Side-chain swaps in an antibody against a PqqD family chaperone

The target is a PqqD family peptide modification chaperone from Halomonas, possibly one domain of the full protein. The binder is an antibody Fv, numbered sequentially along each chain. All structures here are modelled, and every effect reported comes from a computed assessment of the interface, not from an experiment.

Target sequence: MQKQLDISCCVQRAVSPLSSQVGDDLVLLSVERGMYYGVPVVGRRIWELMDKQVAISAICDQLMREFTVDRDTCENQVLDFIGQLEEEKLVKLVVSI

Starting design: VH: EVQLQQSGPELVKPGASVKMSCKASGYIFELSIMHWVKQKPGQGLEWIGYINYILNQIKYNEKFKGKATLTSDKSSSTAYMELSSLTSEDSAVYYCARRTTMDYWGQGTLVTVSA VL: DIVMTQSPATLSVTPGDRVSLSCRASQSISNKLHWYRQKSHESPRLLIKYATTLESGIPSRFSGSGSGSDFTLSINSVEPEDVGVYYCQNSNSVPLTFGSGTKLEIK

The two are predicted to dock like this:
């Protein structure tokens, strides 16, 4: 699953999860899975960037402007984050170049 | 550069507890997973559990529930593991390792339980 | 729990040999199988992720193959620094489990 993602993929938030902010965290409710998720501050930022279809590489470009992290590390961590959210059906992968 | 720096060796008595640390640097701590792995001298690797910071989840190998407690301090990018009610079976090297693929490992913390 | 079975337990070779290390999962784990090498007195080091993907910085003489329940780590031409214990690891489900290891030695 995670091995199939790369930075050229595009992603978007799934429409079905409900979201609310509780303190600094984002709380997601997956109606499909019947689960609540707590997403810390940096993950919340990535969630915001996926409001519309966006390339994973573009997410990394923006995070590198906001955080001190090298490119390879940023790409690996964003791919990890998105891979886990996709497994929970919180995001959708779309084919895009 | 990614680094995982673990706390120094511990010599402890049976029945005591020990808390060890794993300080992370070079990556965004909250966008990762931290695993803990046990290795008894001359033996293989045994997964203890993880904290998944991405989805805010903690999971334990059932074998270590009640033995190991995983915590962290996000402000210092440090993961902790506490081992309780120590016996000689707990004498081992304990590693922290990040991500599902465990691409970076700490240097290990040696725990020796001795009367 | 998914049991990871490695064979052989010990492999004694001459530098330059081509070797293959076997790892079998007790049920299908898709491609969620990773290989590590642990040299004496060192932490494990990731070699191959997701059955076939070479980790950055690992020599190209290492390769991985297989999917489902049968996996192989191959070393095209063994070098003296390849001595150590090789572990496979399941990441398909909790608990994550390691094989018992294959010890690679030089004759």
């Amino acid at each position: 699953m995670q091995k199939q993602l790369d930075i050229s993929c595009c992603v978007q938030r799934a429409v079905s999860p409900l979201s609310s902010q509780v303190g600094d965290d984002l709380v997601l409710l997956s109606v499909e899975r019947g689960m609540y998720y707590g997403v810390p501050v940096v993950g919340r930022r990535i969630w915001e960037l996926m409001d519309k279809q966006v390339a994973i590489s573009a997410i990394c470009d923006q995070l590198m402007r906001e955080f001190t992290v090298d490119r390879d590390t940023c790409e690996n961590q964003v791919l990890d984050f998105i891979g886990q959210l996709e497994e929970e059906k919180l995001v959708k992968l779309v084919v895009s170049i | 550069e990614v680094q995982l720096q673990q706390s120094g060796p511990e010599l402890v008595k049976p029945g005591a507890s020990v808390k060890m640390s794993c300080k992370a640097s070079g990556y965004i701590f909250e966008l990762s997973i931290m695993h803990w792995v046990k290795q008894k001298p001359g033996q293989g690797l045994e997964w203890i559990g993880y904290i998944n910071y991405i989805l805010n989840q903690i999971k334990y190998n059932e074998k270590f529930k009640g033995k190991a407690t995983l915590t962290s301090d996000k402000s210092s990018s440090t993961a902790y593991m506490e081992l309780s009610s120590l016996t000689s079976e707990d004498s081992a090297v304990y590693y922290c390792a990040r991500r599902t693929t465990m691409d970076y490992w700490g240097q290990g913390t040696l725990v020796t339980v001795s009367a | 729990d998914i049991v990871m079975t490695q064979s052989p337990a010990t492999l004694s070779v001459t530098p330059g040999d081509r070797v293959s290390l076997s790892c079998r999962a007790s049920q299908s784990i898709s491609n969620k199988l990773h290989w590590y090498r642990q040299k004496s007195h060192e932490s494990p080091r990731l070699l191959i992720k997701y059955a076939t993907t070479l980790e950055s910085g690992i020599p190209s003489r290492f390769s991985g193959s297989g999917s489902g329940s049968d996996f192989t780590l191959s070393i095209n031409s063994v070098e003296p620094e390849d001595v150590g214990v090789y572990y496979c690891q399941n990441s398909n489900s909790v608990p994550l489990t390691f094989g018992s290891g294959t010890k690679l030695e030089i004759k």

The site spans helices and a neighboring strand. Val42, Ile46, Phe81 and Leu85 provide a nonpolar surface, accompanied by the polar Asn76, Gln77, Asp80, Gln84 and Glu87. The strand carries Tyr37 and Gly38 and leads into Pro40. Binder residues are always labelled heavy or light, and all others belong to the target. Each round modifies the running best, initially the starting design, and is compared with it.

Round 1 combines heavy Y27N and R99K. Heavy Tyr27, in CDR-H1, rests against Gln77, while heavy Arg99, in CDR-H3, touches Asn76 and forms a salt bridge with Asp80. Predicted binding is much weaker, and the pair is dropped. The model cannot place this variant reliably, so its contacts are unknown and neither swap can be singled out.

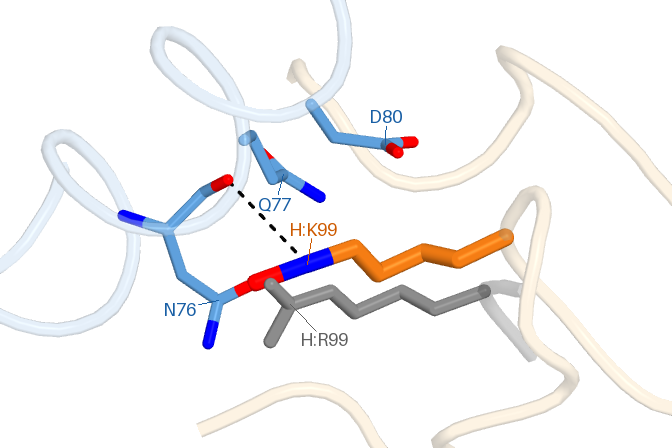
Heavy R99K near target Asn76, Gln77 and Asp80, with the old side chain in gray, the new one in orange and target residues in blue. The close-ups each come from a single predicted structure, whose polar contacts are dashed; the discussion ignores those that don't recur across predictions.

Round 2 makes heavy I54F in CDR-H2, where the isoleucine lies against Asp80, Phe81 and Gln84. The swap is predicted to weaken binding greatly and is set aside. No dependable binding arrangement emerges. Phenylalanine is also nonpolar, but its broad ring may be too large for the space beside the helix.

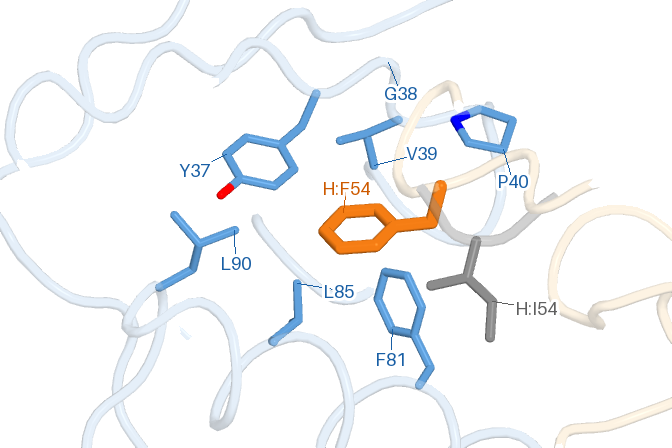
Heavy I54F among target residues including Tyr37, Pro40, Phe81 and Leu85.

Round 3 makes heavy N56S, replacing a CDR-H2 asparagine that leans on Gly38. The variant is a better predicted binder and becomes the running best. The serine keeps that contact and hydrogen-bonds to the Gly38 backbone through both its own backbone and its side chain. Heavy Glu30 also reaches Val42, and heavy Leu55 reaches Leu85. Glycine leaves a strand's backbone accessible, and a short polar residue probably lets the loop come close enough to use it.

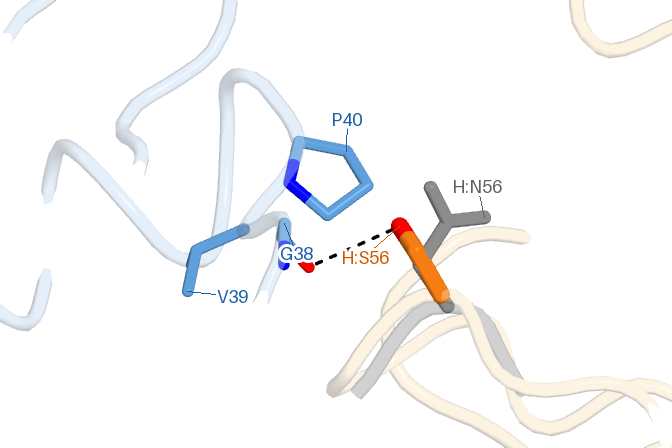
Heavy N56S beside target Gly38, Val39 and Pro40.

Round 4 makes heavy Y53H, at a CDR-H2 tyrosine that only grazes Pro40. Predicted binding is about the same, and the swap is not kept. The histidine brushes Gly38 and Pro40, and heavy Lys74 gains contact with Pro40. Neither ring engages the target closely, which may explain the indifference.

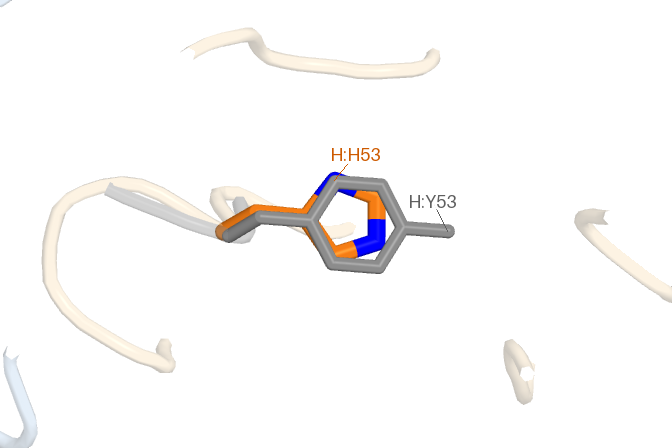
Heavy Y53H, with no target residue close enough to be drawn.

Round 5 tries heavy I54F again, now with heavy Ser56 present. The isoleucine still meets Asp80, Phe81 and Gln84. The swap is computed to be strongly unfavorable and is discarded. Again the complex cannot be modelled with confidence, suggesting that the new hold on Gly38 does not make room for a ring.

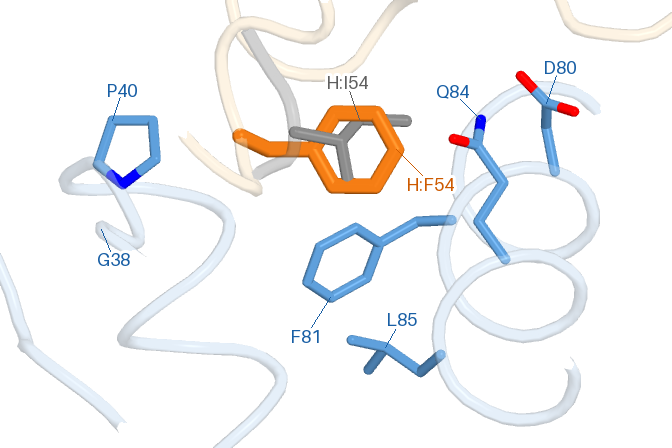
Heavy I54F near target Gly38, Pro40, Asp80, Phe81, Gln84 and Leu85.

Round 6 makes heavy R99S, removing the arginine that touches Asn76 and pairs with Asp80. Predicted binding is stronger, and this becomes the running best. The serine hardly reaches Asp80, and heavy Ile54 loses contact with it. However, heavy Thr100 now hydrogen-bonds to Asp80 through backbone and side chain, and also to Gln84. The long arginine may have kept its neighbor from the helix. An exposed salt bridge competes with water and can be worth less than the close hydrogen bonds that replace it.

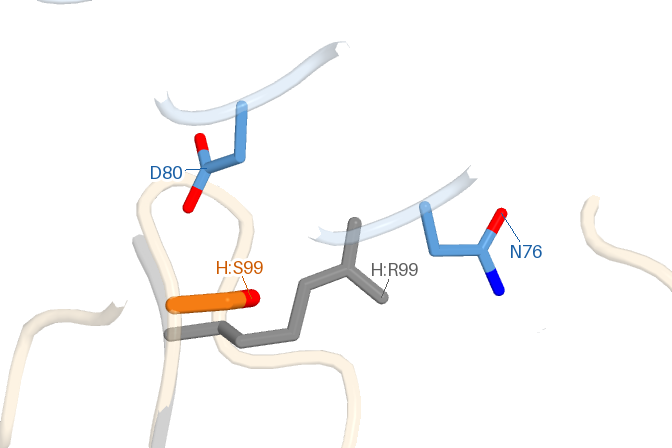
Heavy R99S beside target Asn76 and Asp80.

Round 7 makes heavy L55H in CDR-H2, where the leucine nestles against Tyr37, Gln84 and Leu85. The result is a far poorer predicted binder, so the leucine stays. Histidine touches Tyr37 and Glu88 but leaves Gln84 and Leu85. Heavy Ser56 loses its backbone pairing with Gly38, and heavy Leu31 loses its hold on Gln77. New contacts, including a salt bridge from heavy Lys74 to Asp25, do not compensate. A polar ring probably fits this largely nonpolar spot badly and shifts the binder.

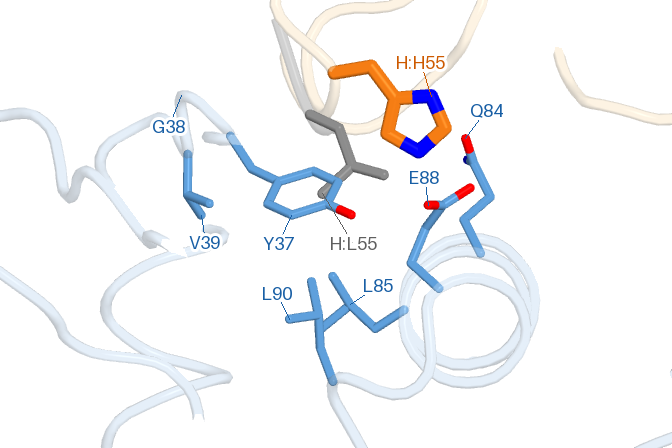
Heavy L55H among target residues including Tyr37, Gln84, Leu85 and Glu88.

Round 8 combines heavy E30D and I54P. Heavy Glu30, in CDR-H1, touches Pro40 and Val42 and hydrogen-bonds to the Val42 backbone, while heavy Ile54 meets Phe81 and Gln84. The pair is predicted to strengthen binding, and both swaps enter the running best. The aspartate retains only Pro40 and the proline only Phe81. Hydrogen bonds from the heavy Leu31 backbone to Gln77 and from heavy Thr100 to Gln84 also disappear, so the contacts do not explain the gain. Proline may steady the loop, but neither swap is tested alone.

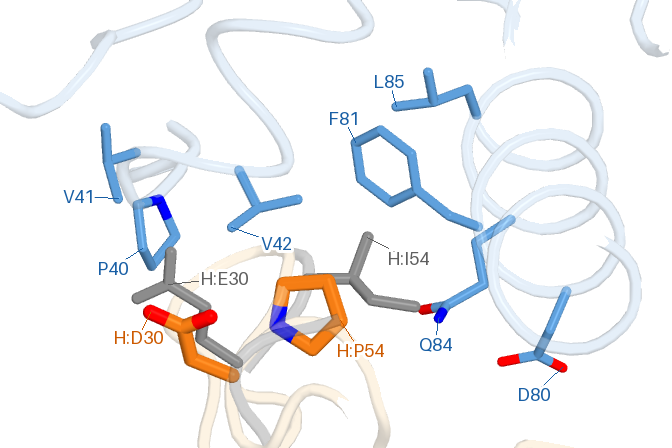
Heavy I54P and E30D near target residues including Pro40, Val42, Phe81 and Gln84.

Round 9 combines heavy L31V and Y53M. Heavy Leu31, in CDR-H1, fits against Ile46, Gln77 and Phe81, whereas heavy Tyr53 skims Gly38 and Pro40. Predicted binding is weaker, and neither swap is retained. Valine touches Val42 and Phe81 but misses Ile46 and Gln77, and methionine stays as peripheral as tyrosine. The valine's shorter reach is a plausible cause, though this round alone cannot separate the two.

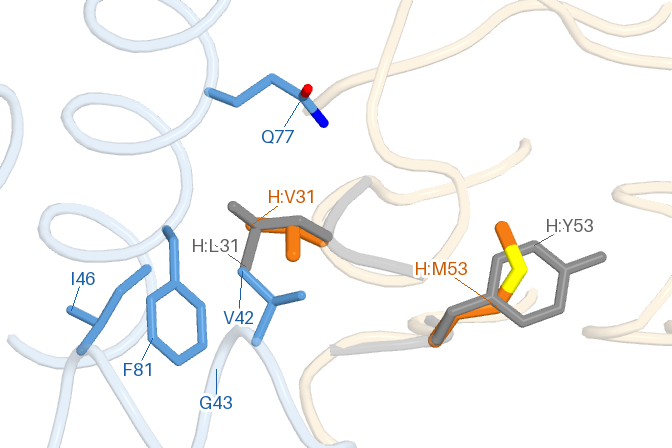
Heavy L31V and Y53M, shown with target Val42, Gly43, Ile46, Gln77 and Phe81.

Round 10 makes heavy T100A, at the CDR-H3 threonine whose backbone and side chain hydrogen-bond to Asp80. The swap is computed to be unfavorable, and the threonine remains. Alanine makes no lasting target contact. Heavy Ile33 also loses its contact with Gln84, and heavy Arg98 its hydrogen bond to Asn76. A hydroxyl is a good partner for a carboxylate, and this one probably helps seat the surrounding loop.

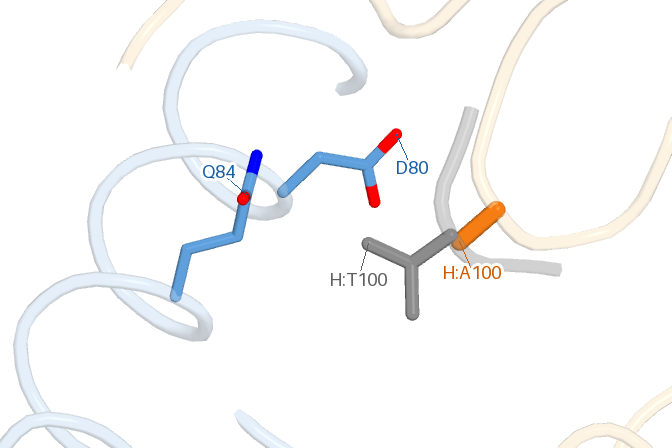
Heavy T100A beside target Asp80 and Gln84.

Round 11 makes heavy Y27S, replacing the ring that lies against Gln77. The variant is a poorer predicted binder and is not carried forward. Serine only brushes Thr73 and Gln77. Heavy Val2 gains contact with Thr73 and heavy Asp30 bonds to the backbone of Val41 and Val42, but heavy Arg98 releases Asn76. The ring probably supplies a broad surface that small polar residues cannot, which also fits the asparagine in round 1.

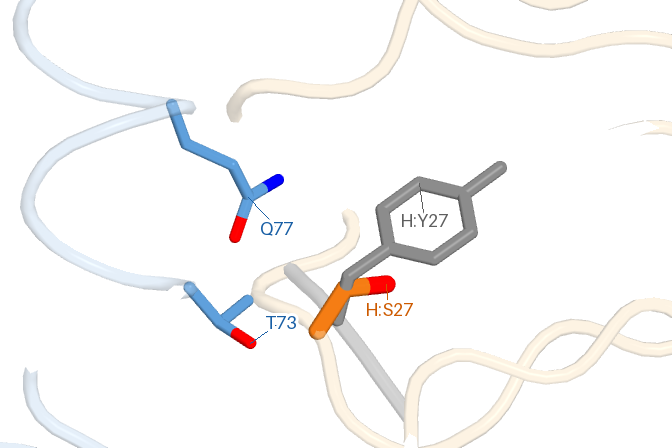
Heavy Y27S near target Thr73 and Gln77.

Round 12 combines heavy L55I and S56Y. Heavy Leu55 touches Tyr37, both residues pair with the Gly38 backbone, and the serine's side chain bonds there too. Predicted binding is far weaker, and the running best stands. Isoleucine keeps Tyr37 but loses the backbone pairing. Tyrosine keeps its own pairing, touches Asp25, Gly38 and Pro40, and hydrogen-bonds to Asp25, but lacks the serine's side-chain bond to Gly38. Either the altered branching or the added bulk could spoil the fit along the strand.

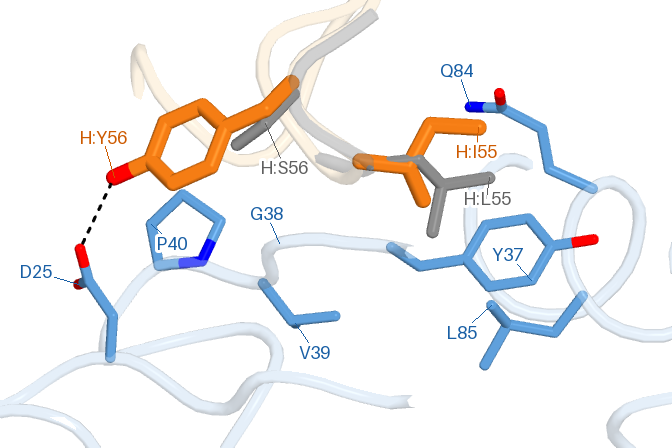
Heavy S56Y and L55I near target residues including Asp25, Tyr37, Gly38 and Pro40.

Round 13 combines heavy N52H and S99R. Heavy Asn52, in CDR-H2, hydrogen-bonds to Gln84, and heavy Ser99 sits just within reach of Asp80. Together the swaps are predicted to weaken binding sharply, and both are dropped. Histidine preserves the Gln84 bond and arginine restores the salt bridge. However, heavy Thr100 loses its backbone bond to Asp80, heavy Arg98 leaves Asn76, and heavy Ile33 leaves Gln84. As in round 6, arginine may crowd its neighbors, although the histidine could share responsibility.

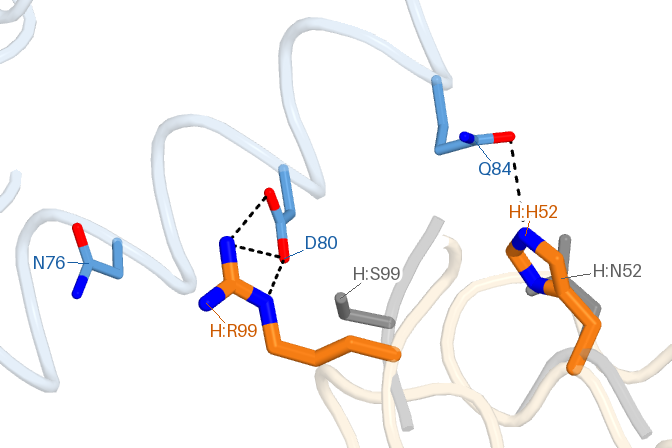
Heavy N52H and S99R near target Asn76, Asp80 and Gln84.

Round 14 makes light T53H in CDR-L2, where the threonine hydrogen-bonds to Gln4. Predicted binding is essentially unchanged, and the threonine stays. Histidine keeps the bond and also rests against Gln4. Extra contact with this loop near the target's N terminus seems to add little.

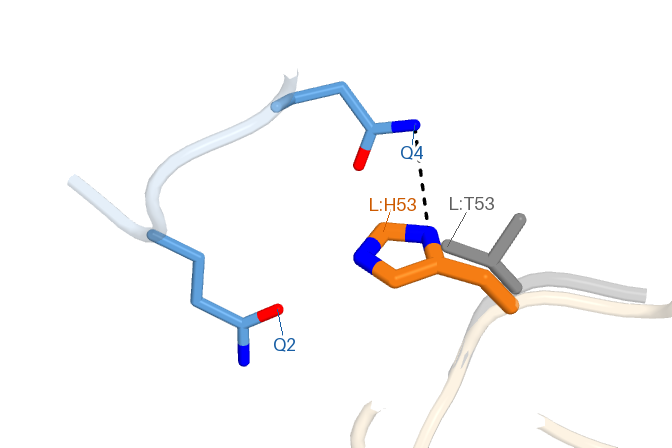
Light T53H beside target Gln2 and Gln4.

Round 15 makes heavy Y53M alone, at the tyrosine that skims Gly38 and Pro40. The swap is computed to be about neutral and is not kept. Methionine makes the same faint contacts. This points to heavy L31V as the likely source of the loss in round 9.

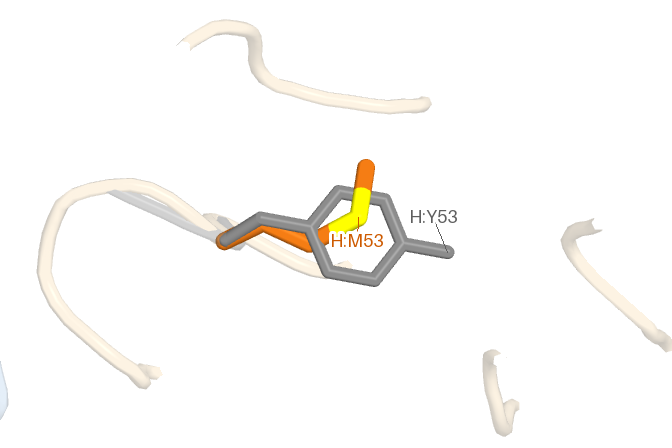
Heavy Y53M, with no target residue near enough to be shown.

Round 16 makes heavy G26H, at a CDR-H1 glycine that grazes Thr73. The variant is a comparable predicted binder, and the running best is unchanged. Histidine also only grazes Thr73, so its added bulk probably lies outside the interface.

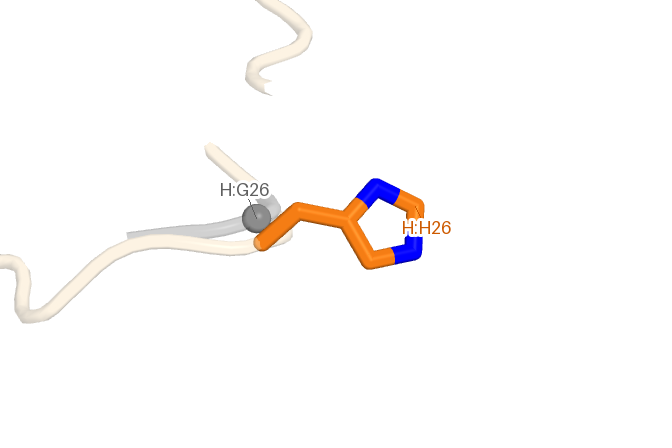
Heavy G26H, with no target residue close enough to appear.

Round 17 makes heavy S32A, at a CDR-H1 serine in faint contact with Gln77. Predicted binding hardly moves, and the serine is retained. Alanine makes the same light contact, suggesting that this hydroxyl contributes little.

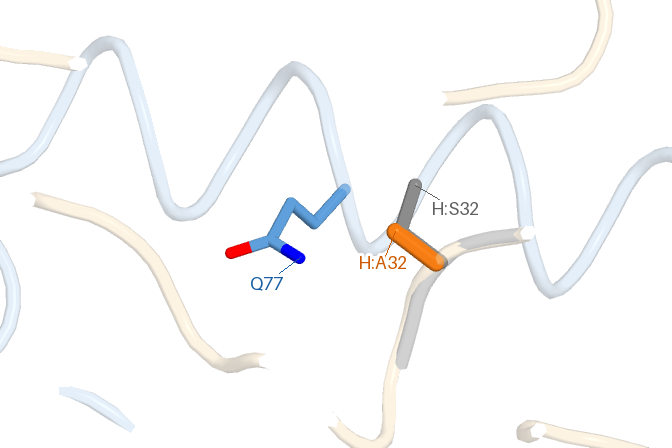
Heavy S32A beside target Gln77.

The best design overall comes from round 8 and carries heavy E30D, I54P, N56S and R99S. Its predicted binding is much stronger than that of the starting design, and its interface is modelled with confidence.

Final design: VH: EVQLQQSGPELVKPGASVKMSCKASGYIFDLSIMHWVKQKPGQGLEWIGYINYPLSQIKYNEKFKGKATLTSDKSSSTAYMELSSLTSEDSAVYYCARSTTMDYWGQGTLVTVSA VL: DIVMTQSPATLSVTPGDRVSLSCRASQSISNKLHWYRQKSHESPRLLIKYATTLESGIPSRFSGSGSGSDFTLSINSVEPEDVGVYYCQNSNSVPLTFGSGTKLEIK

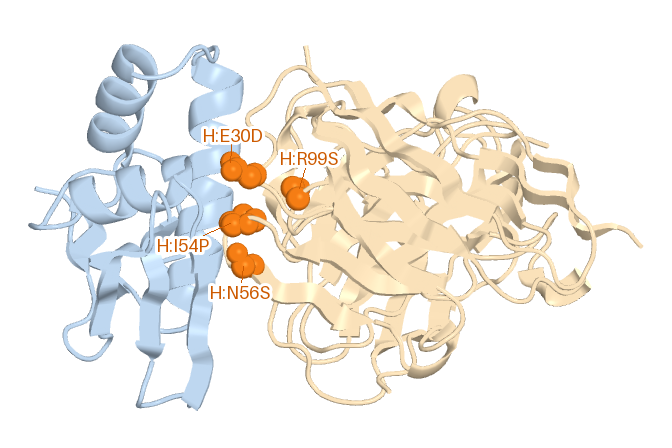
The final complex, with the target in pale blue, the binder in pale orange and the side chains that differ from the start as orange spheres.

For this target, the predictions favor nonpolar side chains of the right size, combined with short hydrogen-bonding ones. The nonpolar contacts come from leucine at heavy 31, reaching Ile46 and Phe81, a compact residue such as proline at heavy 54 against Phe81, and leucine at heavy 55 against Tyr37. Tyrosine at heavy 27 covers Gln77. Serine at heavy 56 suits the Gly38 backbone, and threonine at heavy 100 suits Asp80, with a small neighbor at heavy 99. Heavy Ile28 against Val42, heavy Arg98 at Asn76 and the salt bridge from light Lys32 to Glu87 also appear in the final model, but are never varied.

The predictions disfavor phenylalanine at heavy 54, histidine at heavy 55, arginine at heavy 99 despite its salt bridge, and trimming heavy 27, heavy 100 or, probably, heavy 31. Heavy 26, 32 and 53 and light 53 tolerate the swaps tried without gaining from them. Added bulk appears less useful here than letting the heavy loops settle closely against Gly38 and Asp80.